# Reading a minibinder's interface with a TetR-type protein

The surface covered by this binder was mostly helical. It combined hydrophobic side chains with scattered acidic and basic groups, and loops bordered it. It belonged to an HTH tetR-type domain-containing protein from unclassified Bacteroidota, possibly a single domain of the full protein.

Target sequence: METENTIIIKKAREIIMSEGIPRLSIHHLANELNMEEEQLHHRFSNEDDIILLILSDFEREIKEYVHQFSNSHEPAETELKLLFKRLYFIFLQNPFYLSIIFDSTLIKRNEGVKKSILRIKEVAENYLSTIIDAGKTENTFKTKVPTKVIAGIILSDFRTFMNDEYLLNEMVVTLKTKID

Starting binder, 68 residues: SDEEYVFNIYLAYKSVFEEYGTEDLAKEYFRMYREYLKDPTPENADKVLAAWVKLFRRFIRRYDRANN

Computed backbone of the complex, before any changes:
Amino acid sequence: METENTIIIKKAREIIMSEGIPRLSIHHLANELNMEEEQLHHRFSNEDDIILLILSDFEREIKEYVHQFSNSHEPAETELKLLFKRLYFIFLQNPFYLSIIFDSTLIKRNEGVKKSILRIKEVAENYLSTIIDAGKTENTFKTKVPTKVIAGIILSDFRTFMNDEYLLNEMVVTLKTKID
Amino acid sequence: SDEEYVFNIYLAYKSVFEEYGTEDLAKEYFRMYREYLKDPTPENADKVLAAWVKLFRRFIRRYDRANN
Repeated sequence: METENTIIIKKAREIIMSEGIPRLSIHHLANELNMEEEQLHHRFSNEDDIILLILSDFEREIKEYVHQFSNSHEPAETELKLLFKRLYFIFLQNPFYLSIIFDSTLIKRNEGVKKSILRIKEVAENYLSTIIDAGKTENTFKTKVPTKVIAGIILSDFRTFMNDEYLLNEMVVTLKTKID
Repeated sequence: SDEEYVFNIYLAYKSVFEEYGTEDLAKEYFRMYREYLKDPTPENADKVLAAWVKLFRRFIRRYDRANN
């Protein structure tokens, strides 16, 4: 059974995906739901309150995936590939997360949104760093590049790699290669 | 926009790329990414991916040599 907030958030997600973040407004959302703007204003001061609820769901979801797999005994290279598949699955089910996470305007206009996005990125970056460090400890990843630098580069280009097996394999080979 | 996204990635990594002599590959990667955004064919996608692999590999390789 869906609550009224669930219905409102679902429509907001649809607007973001079909028309983009700038098209999300209380006015447009009210029209799409056949509601009065005042009904929405009782629940939300502005569109950013709705964005914050969406980001709260994303933060919870990514933390749960990390927690579920944090005690894996898989080799680091396998965990790296699985991390990308798991993140891709989240974005496949919630493609608007990519739109929100990488929108430069949102982080400038709302400190709460900025902090939420930074927390989400930090969760993914910390887990990726854990995998890279494990690969170095196993002596599987041979690179001397600092873990945080590798993690930062990989996550910054995530949209490029998200579900490309060739690129994931080449990334792993590169990390495993000893350079004299 | 997607073009803004690509440019912001370039700016974030510009100094790292310059330090290890990979700026030419970084420019090539971002050029190919912009071309893919304008004409998203499988061929252009493959060019973007190949360019990124070259960039990542050269950076790792040069860093490791400089710090061995």

All structures and outcomes here were computed, and none was measured at the bench. Residues numbered above 100 are the target's, and the rest are the binder's.

Binder helix 1 lay near F102, S104 and G152 to R159, while helix 2 touched T160. Helix 3 ran from D164 and L167, past I153 and M171, to the loop at T143 to P146. Each design was built on and compared with the working design, the best one up to that point.

## Design 1: F59Y + D64N

The binder with F59Y + D64N was predicted to be far weaker than the starting design, and it could not be placed reliably. In helix 3, F59 had rested against V145, V149 and I153, while D64 had hydrogen-bonded to T143 and the K144 backbone. Asparagine removes a charge and swaps an acceptor for a donor, but this design could not separate that effect from the tyrosine's.

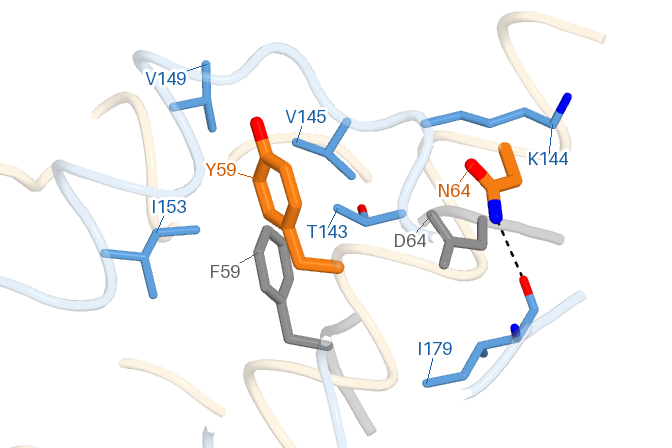
F59Y and D64N near T143, K144, V145, V149, I153 and I179, with old side chains gray, new ones orange and target residues blue. Each close-up shows one of several predicted models, with close polar atoms joined by dashes; some don't hold up in repeat predictions, and the text doesn't count them.

## Design 2: Y5R + Y13L + R61K

Introducing Y5R + Y13L + R61K lowered predicted binding. In helix 1, Y5 had touched F102, R159 and the S156 backbone, whereas arginine found no stable partner. L13 still touched I153 but lacked the hydroxyl that had bonded to the G152 and I153 backbone. The D2 salt bridge to R159 also went. K61 kept its contact with I179, so a loosened helix 1 seemed the likelier cause.

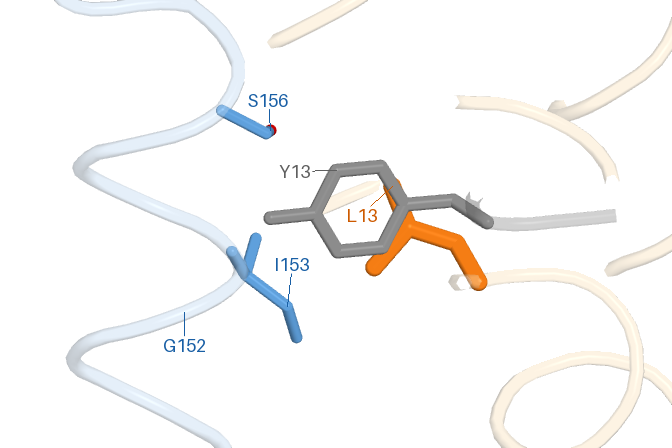
Y13L beside G152, I153 and S156.

## Design 3: Y33D + R57L + N67W

Here Y33D + R57L + N67W sharply lowered predicted binding, leaving no dependable model of the complex. Y33 in helix 2 had leaned on T160. In helix 3, R57 had paired with E170 and touched T174, and N67 had grazed K144. Losing an aromatic ring or a salt bridge could have mattered, but neither was tested alone.

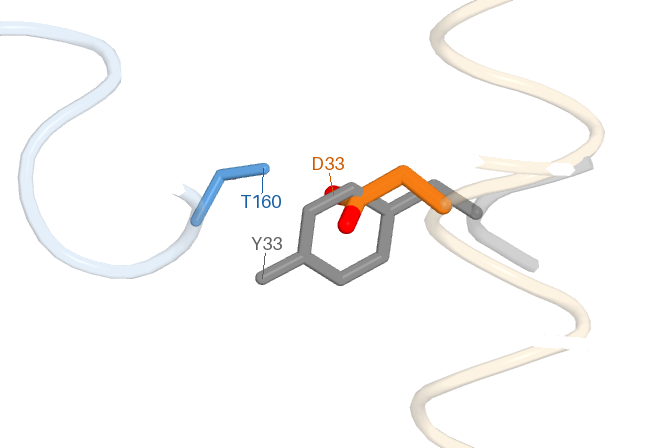
Y33D near T160, overlaid on the working design's pose.

## Design 4: V53K

The V53K variant was expected to bind far more weakly than the working design, and its position on the target was uncertain. V53 had sat against Y166 and E170. Although lysine might seem a natural partner for a glutamate, its long, charged side chain probably fitted poorly where compact valine had been.

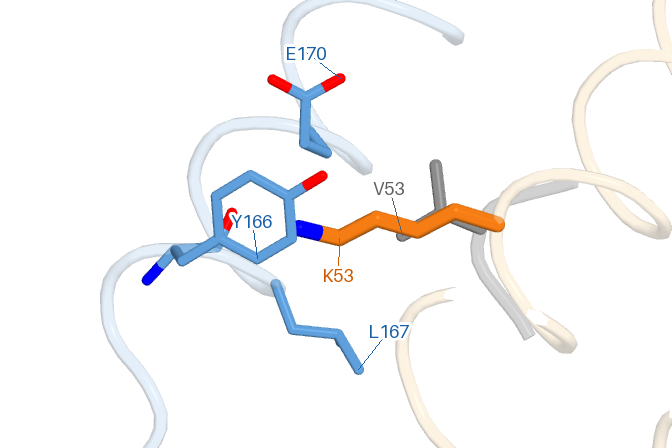
V53K near Y166, L167 and E170, overlaid on the working design's pose.

## Design 5: L49S

The binder with L49S was predicted to be stronger and became the working design. L49, in helix 3, had pressed against D164 and L167. Serine kept the L167 contact and hydrogen-bonded to D164. A small hydroxyl group plausibly made a better neighbor for that carboxylate than a bulky hydrocarbon did.

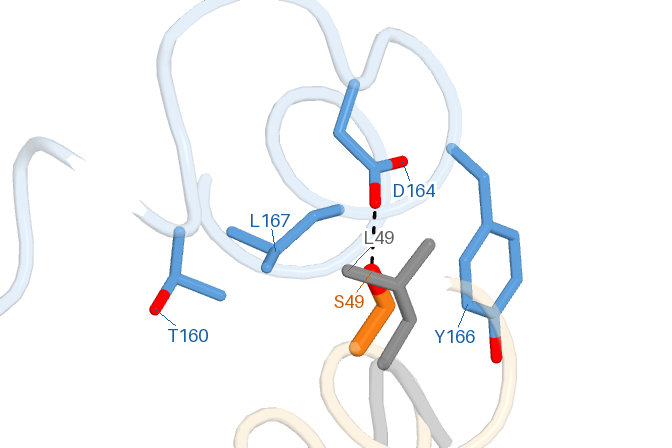
L49S among T160, D164, Y166 and L167.

## Design 6: D2L + R61W + R65K

Introducing D2L + R61W + R65K left predicted binding about the same, and the replacements were not kept. D2 had no lasting contact in this working design, and leucine only brushed R159. W61 touched I179 as arginine had. K65 settled more firmly against I179 and bonded to the D180 backbone, while Y29 lost a hydrogen bond to T160. These edge positions appeared permissive.

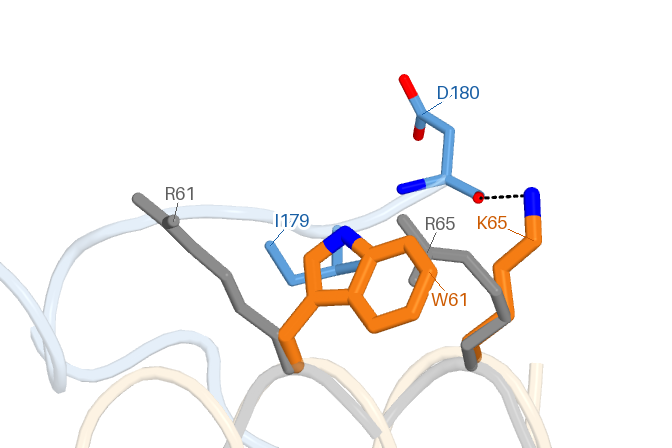
R61W and R65K beside I179 and D180.

## Design 7: I9A + K27E + R61E

Here I9A + K27E + R61E raised predicted binding, and all three were carried forward. A9 in helix 1 touched S156, which isoleucine had not done consistently, so the smaller residue may have allowed a closer approach. Position 27 in helix 2 stayed clear of the target, and E61 still met I179. Elsewhere, F56 reached I154 and N67 gained a backbone hydrogen bond with K144. No single replacement could be credited.

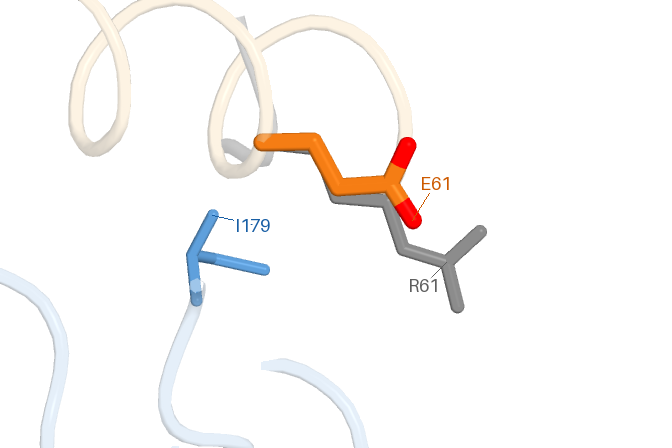
R61E beside I179.

## Design 8: Y29L + S49L + V53Y

The Y29L + S49L + V53Y variant was expected to bind far more weakly. Leucine in helix 2 gave up the hydrogen bonds from Y29 to D157 and T160, and L49 traded the D164 bond for broader nonpolar contact. Y53 made new bonds to E170 and T174, but F56 came away from I153. The added bulk may have displaced helix 3, compounding the lost polar contacts.

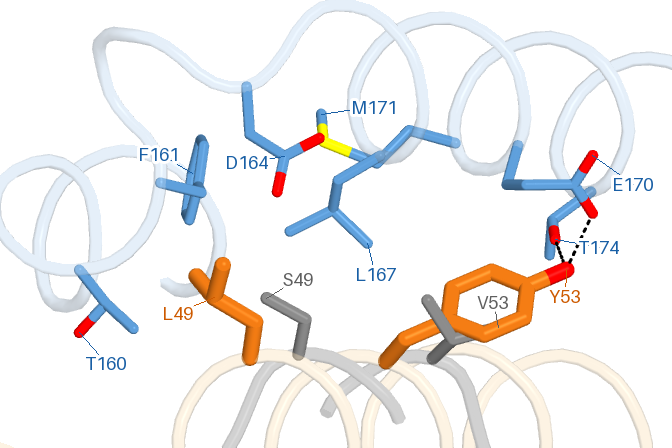
V53Y and S49L among T160, F161, D164, L167, E170, M171 and T174.

## Design 9: Y29T + Y63A + N67Y

The binder with Y29T + Y63A + N67Y was predicted to be weaker. T29 no longer reached D157 or T160, and W52 lost its own bond to D157. Y63 had covered K144, V145 and P146, whereas alanine touched only V145. Y67 took over that loop surface but lost the backbone bond with K144. Moving the ring along the helix apparently did not offset the losses.

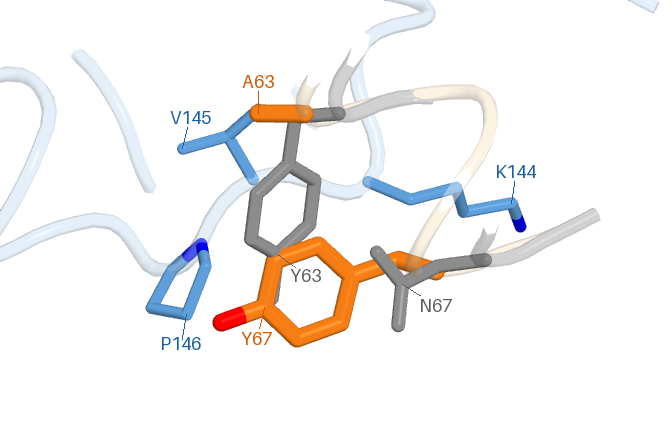
Y63A and N67Y beside K144, V145 and P146.

## Design 10: Y5N + R57H

Introducing Y5N + R57H left predicted binding roughly intact, and neither was adopted. Y5 had contacted F102 and S156. Asparagine instead hydrogen-bonded to S104 and the F102 backbone, which may have compensated for the missing ring. H57 touched T174, just as R57 had in this working design. A salt bridge from E4 to K108 disappeared with no evident net cost.

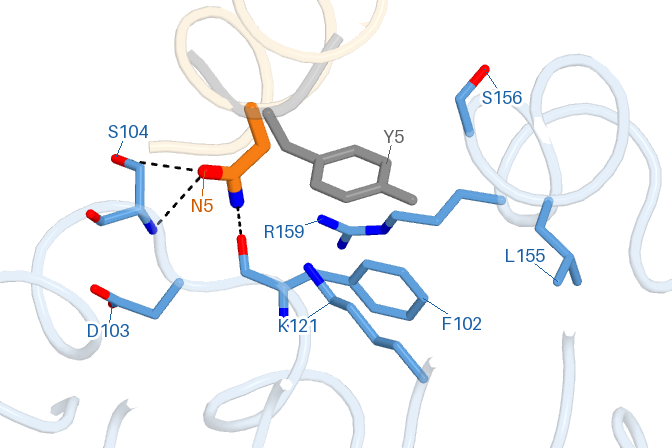
Y5N among F102, D103, S104, K121, L155, S156 and R159.

## Design 11: F17S + R57Q + D64L

Here F17S + R57Q + D64L greatly lowered predicted binding, and no convincing arrangement emerged. F17 in helix 1 had covered I153, and R57 had touched T174. Serine offers little nonpolar surface, and a leucine side chain cannot make the hydrogen bonds that D64 had made to T143 and K144. The result echoed design 1, although D64 was again not changed alone.

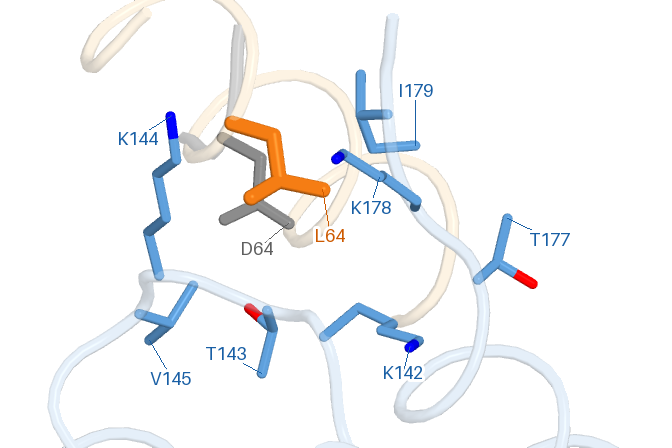
D64L near T143, K144, V145 and I179, overlaid on the working design's pose.

## Design 12: R57L + N68H

The R57L + N68H variant was expected to bind more weakly. L57 extended its contacts from T174 to E170 and M171, yet Y29 drew away from D157 and E4 lost K108. At the binder's C-terminus, H68 stayed against D180 but lost the hydrogen bond to K144. The lost polar contacts may have outweighed the extra packing.

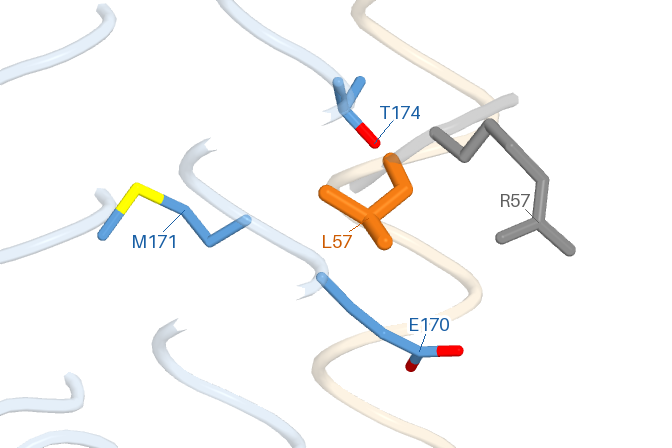
R57L beside E170, M171 and T174.

## Design 13: D2E + F30L

The binder with D2E + F30L was predicted to be stronger and became the working design. Glutamate, one methylene longer than aspartate, kept the R159 salt bridge and also touched F102. S1 gained a backbone bond with F102 and Y5 reached F158, although the E4–K108 and Y29–D157 bonds went. Helix 1 seemed better seated. Position 30 made no steady target contact with either residue, but F30L could have contributed through the fold.

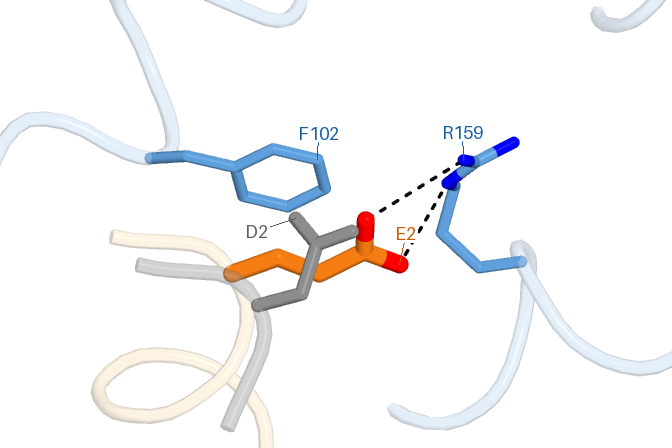
D2E beside F102 and R159.

## Design 14: F59Y

Introducing F59Y left predicted binding essentially unchanged, and it was not retained. Tyrosine met V145, V149 and I153 just as phenylalanine had, so the patch seemed to have room for a hydroxyl. This pointed to D64N as the likelier problem in design 1, though the background sequence had since changed.

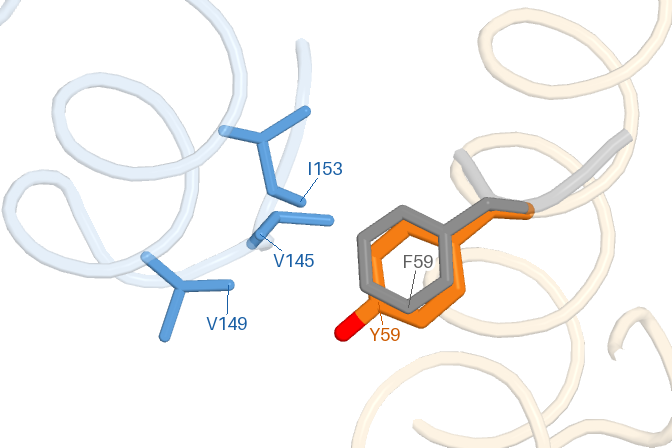
F59Y against V145, V149 and I153.

## Design 15: F56P

Here F56P drastically lowered predicted binding, and the binder had no well-defined placement. F56 had filled a hydrophobic site formed by I153, I154, M171, T174 and L175. Proline removed that ring and probably also distorted the middle of helix 3, since it cannot donate a backbone hydrogen bond.

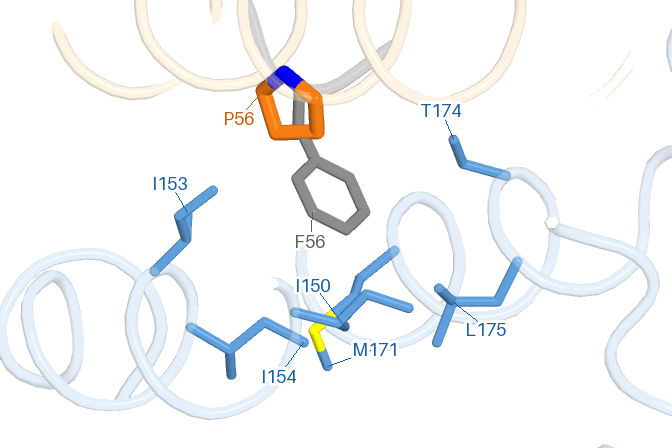
F56P near I153, I154, M171, T174 and L175, overlaid on the working design's pose.

## Design 16: Y29L + V53F + E61Q

The Y29L + V53F + E61Q variant was expected to bind far more weakly. L29 let go of D157 and T160, and Q61 only skimmed I179. F53 spread from E170 onto F161, L167 and M171, but W52 lost M171, and the Y13–G152 and S49–D164 bonds broke. A large residue at 53 may have crowded its neighbors, though Y29L accompanied it here as in design 8.

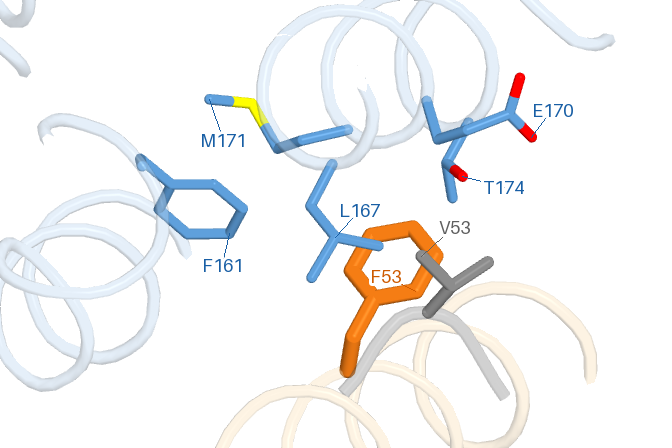
V53F among F161, L167, E170, M171 and T174.

## Design 17: E61R

The binder with E61R was predicted to be comparable to the working design, so glutamate stayed. Either side chain touched I179, presumably through its aliphatic portion. The S49–D164 bond vanished without a clear penalty, suggesting that serine's small size mattered too. This reversal also made I9A or K27E the likelier source of the gain in design 7.

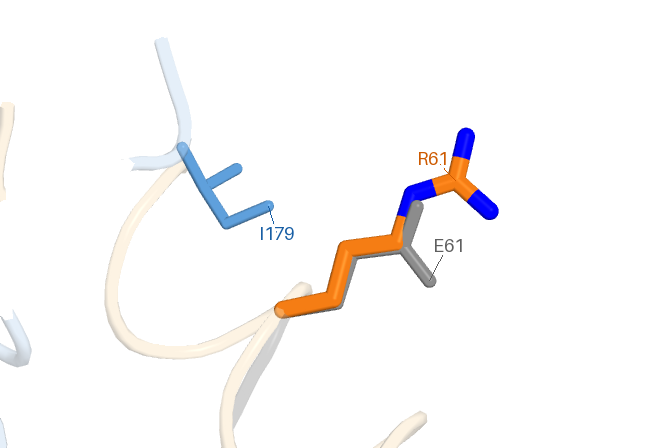
E61R beside I179.

## Design 18: E4Q

Introducing E4Q left predicted binding about level, and it was not carried forward. E4 in helix 1 had hydrogen-bonded to S104, which glutamine merely grazed. That peripheral bond probably contributed little.

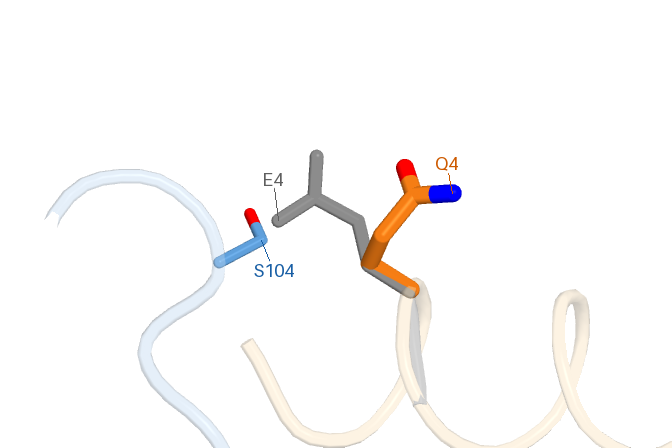
E4Q beside S104.

## What the predictions favor

The best binder overall was design 13, which carried D2E + I9A + K27E + F30L + L49S + R61E. It had a confidently modelled interface and was predicted to bind far better than the start.

Final sequence: SEEEYVFNAYLAYKSVFEEYGTEDLAEEYLRMYREYLKDPTPENADKVSAAWVKLFRRFIERYDRANN

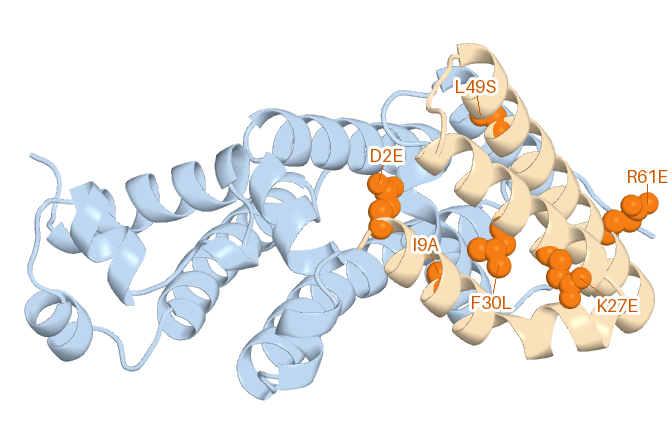
The final complex, with the target pale blue, the binder pale orange and side chains that differ from the start as orange spheres.

The predictions favored an aromatic center on helix 3. W52 lay against F161 and L167 while bonding to D157, F56 filled the site between I153 and L175, and phenylalanine or tyrosine at 59 covered V145 and V149. Y13, F17 and Y63 extended this surface, although their replacements were only tested in combination.

Around that center, the models preferred small residues, with serine at 49 and valine at 53. They also appeared to favor tyrosine at 29 facing D157 and T160, and aspartate at 64 bonding to the T143 loop. Alanine at 9 and glutamate at 2 belonged to improved designs, while position 61 accepted either charge and position 4 tolerated glutamine.

The changes to avoid, by these predictions, were proline at 56, lysine and probably aromatic rings at 53, and probably any loss of Y29 or D64. Added contacts did not help when they came at the expense of existing ones.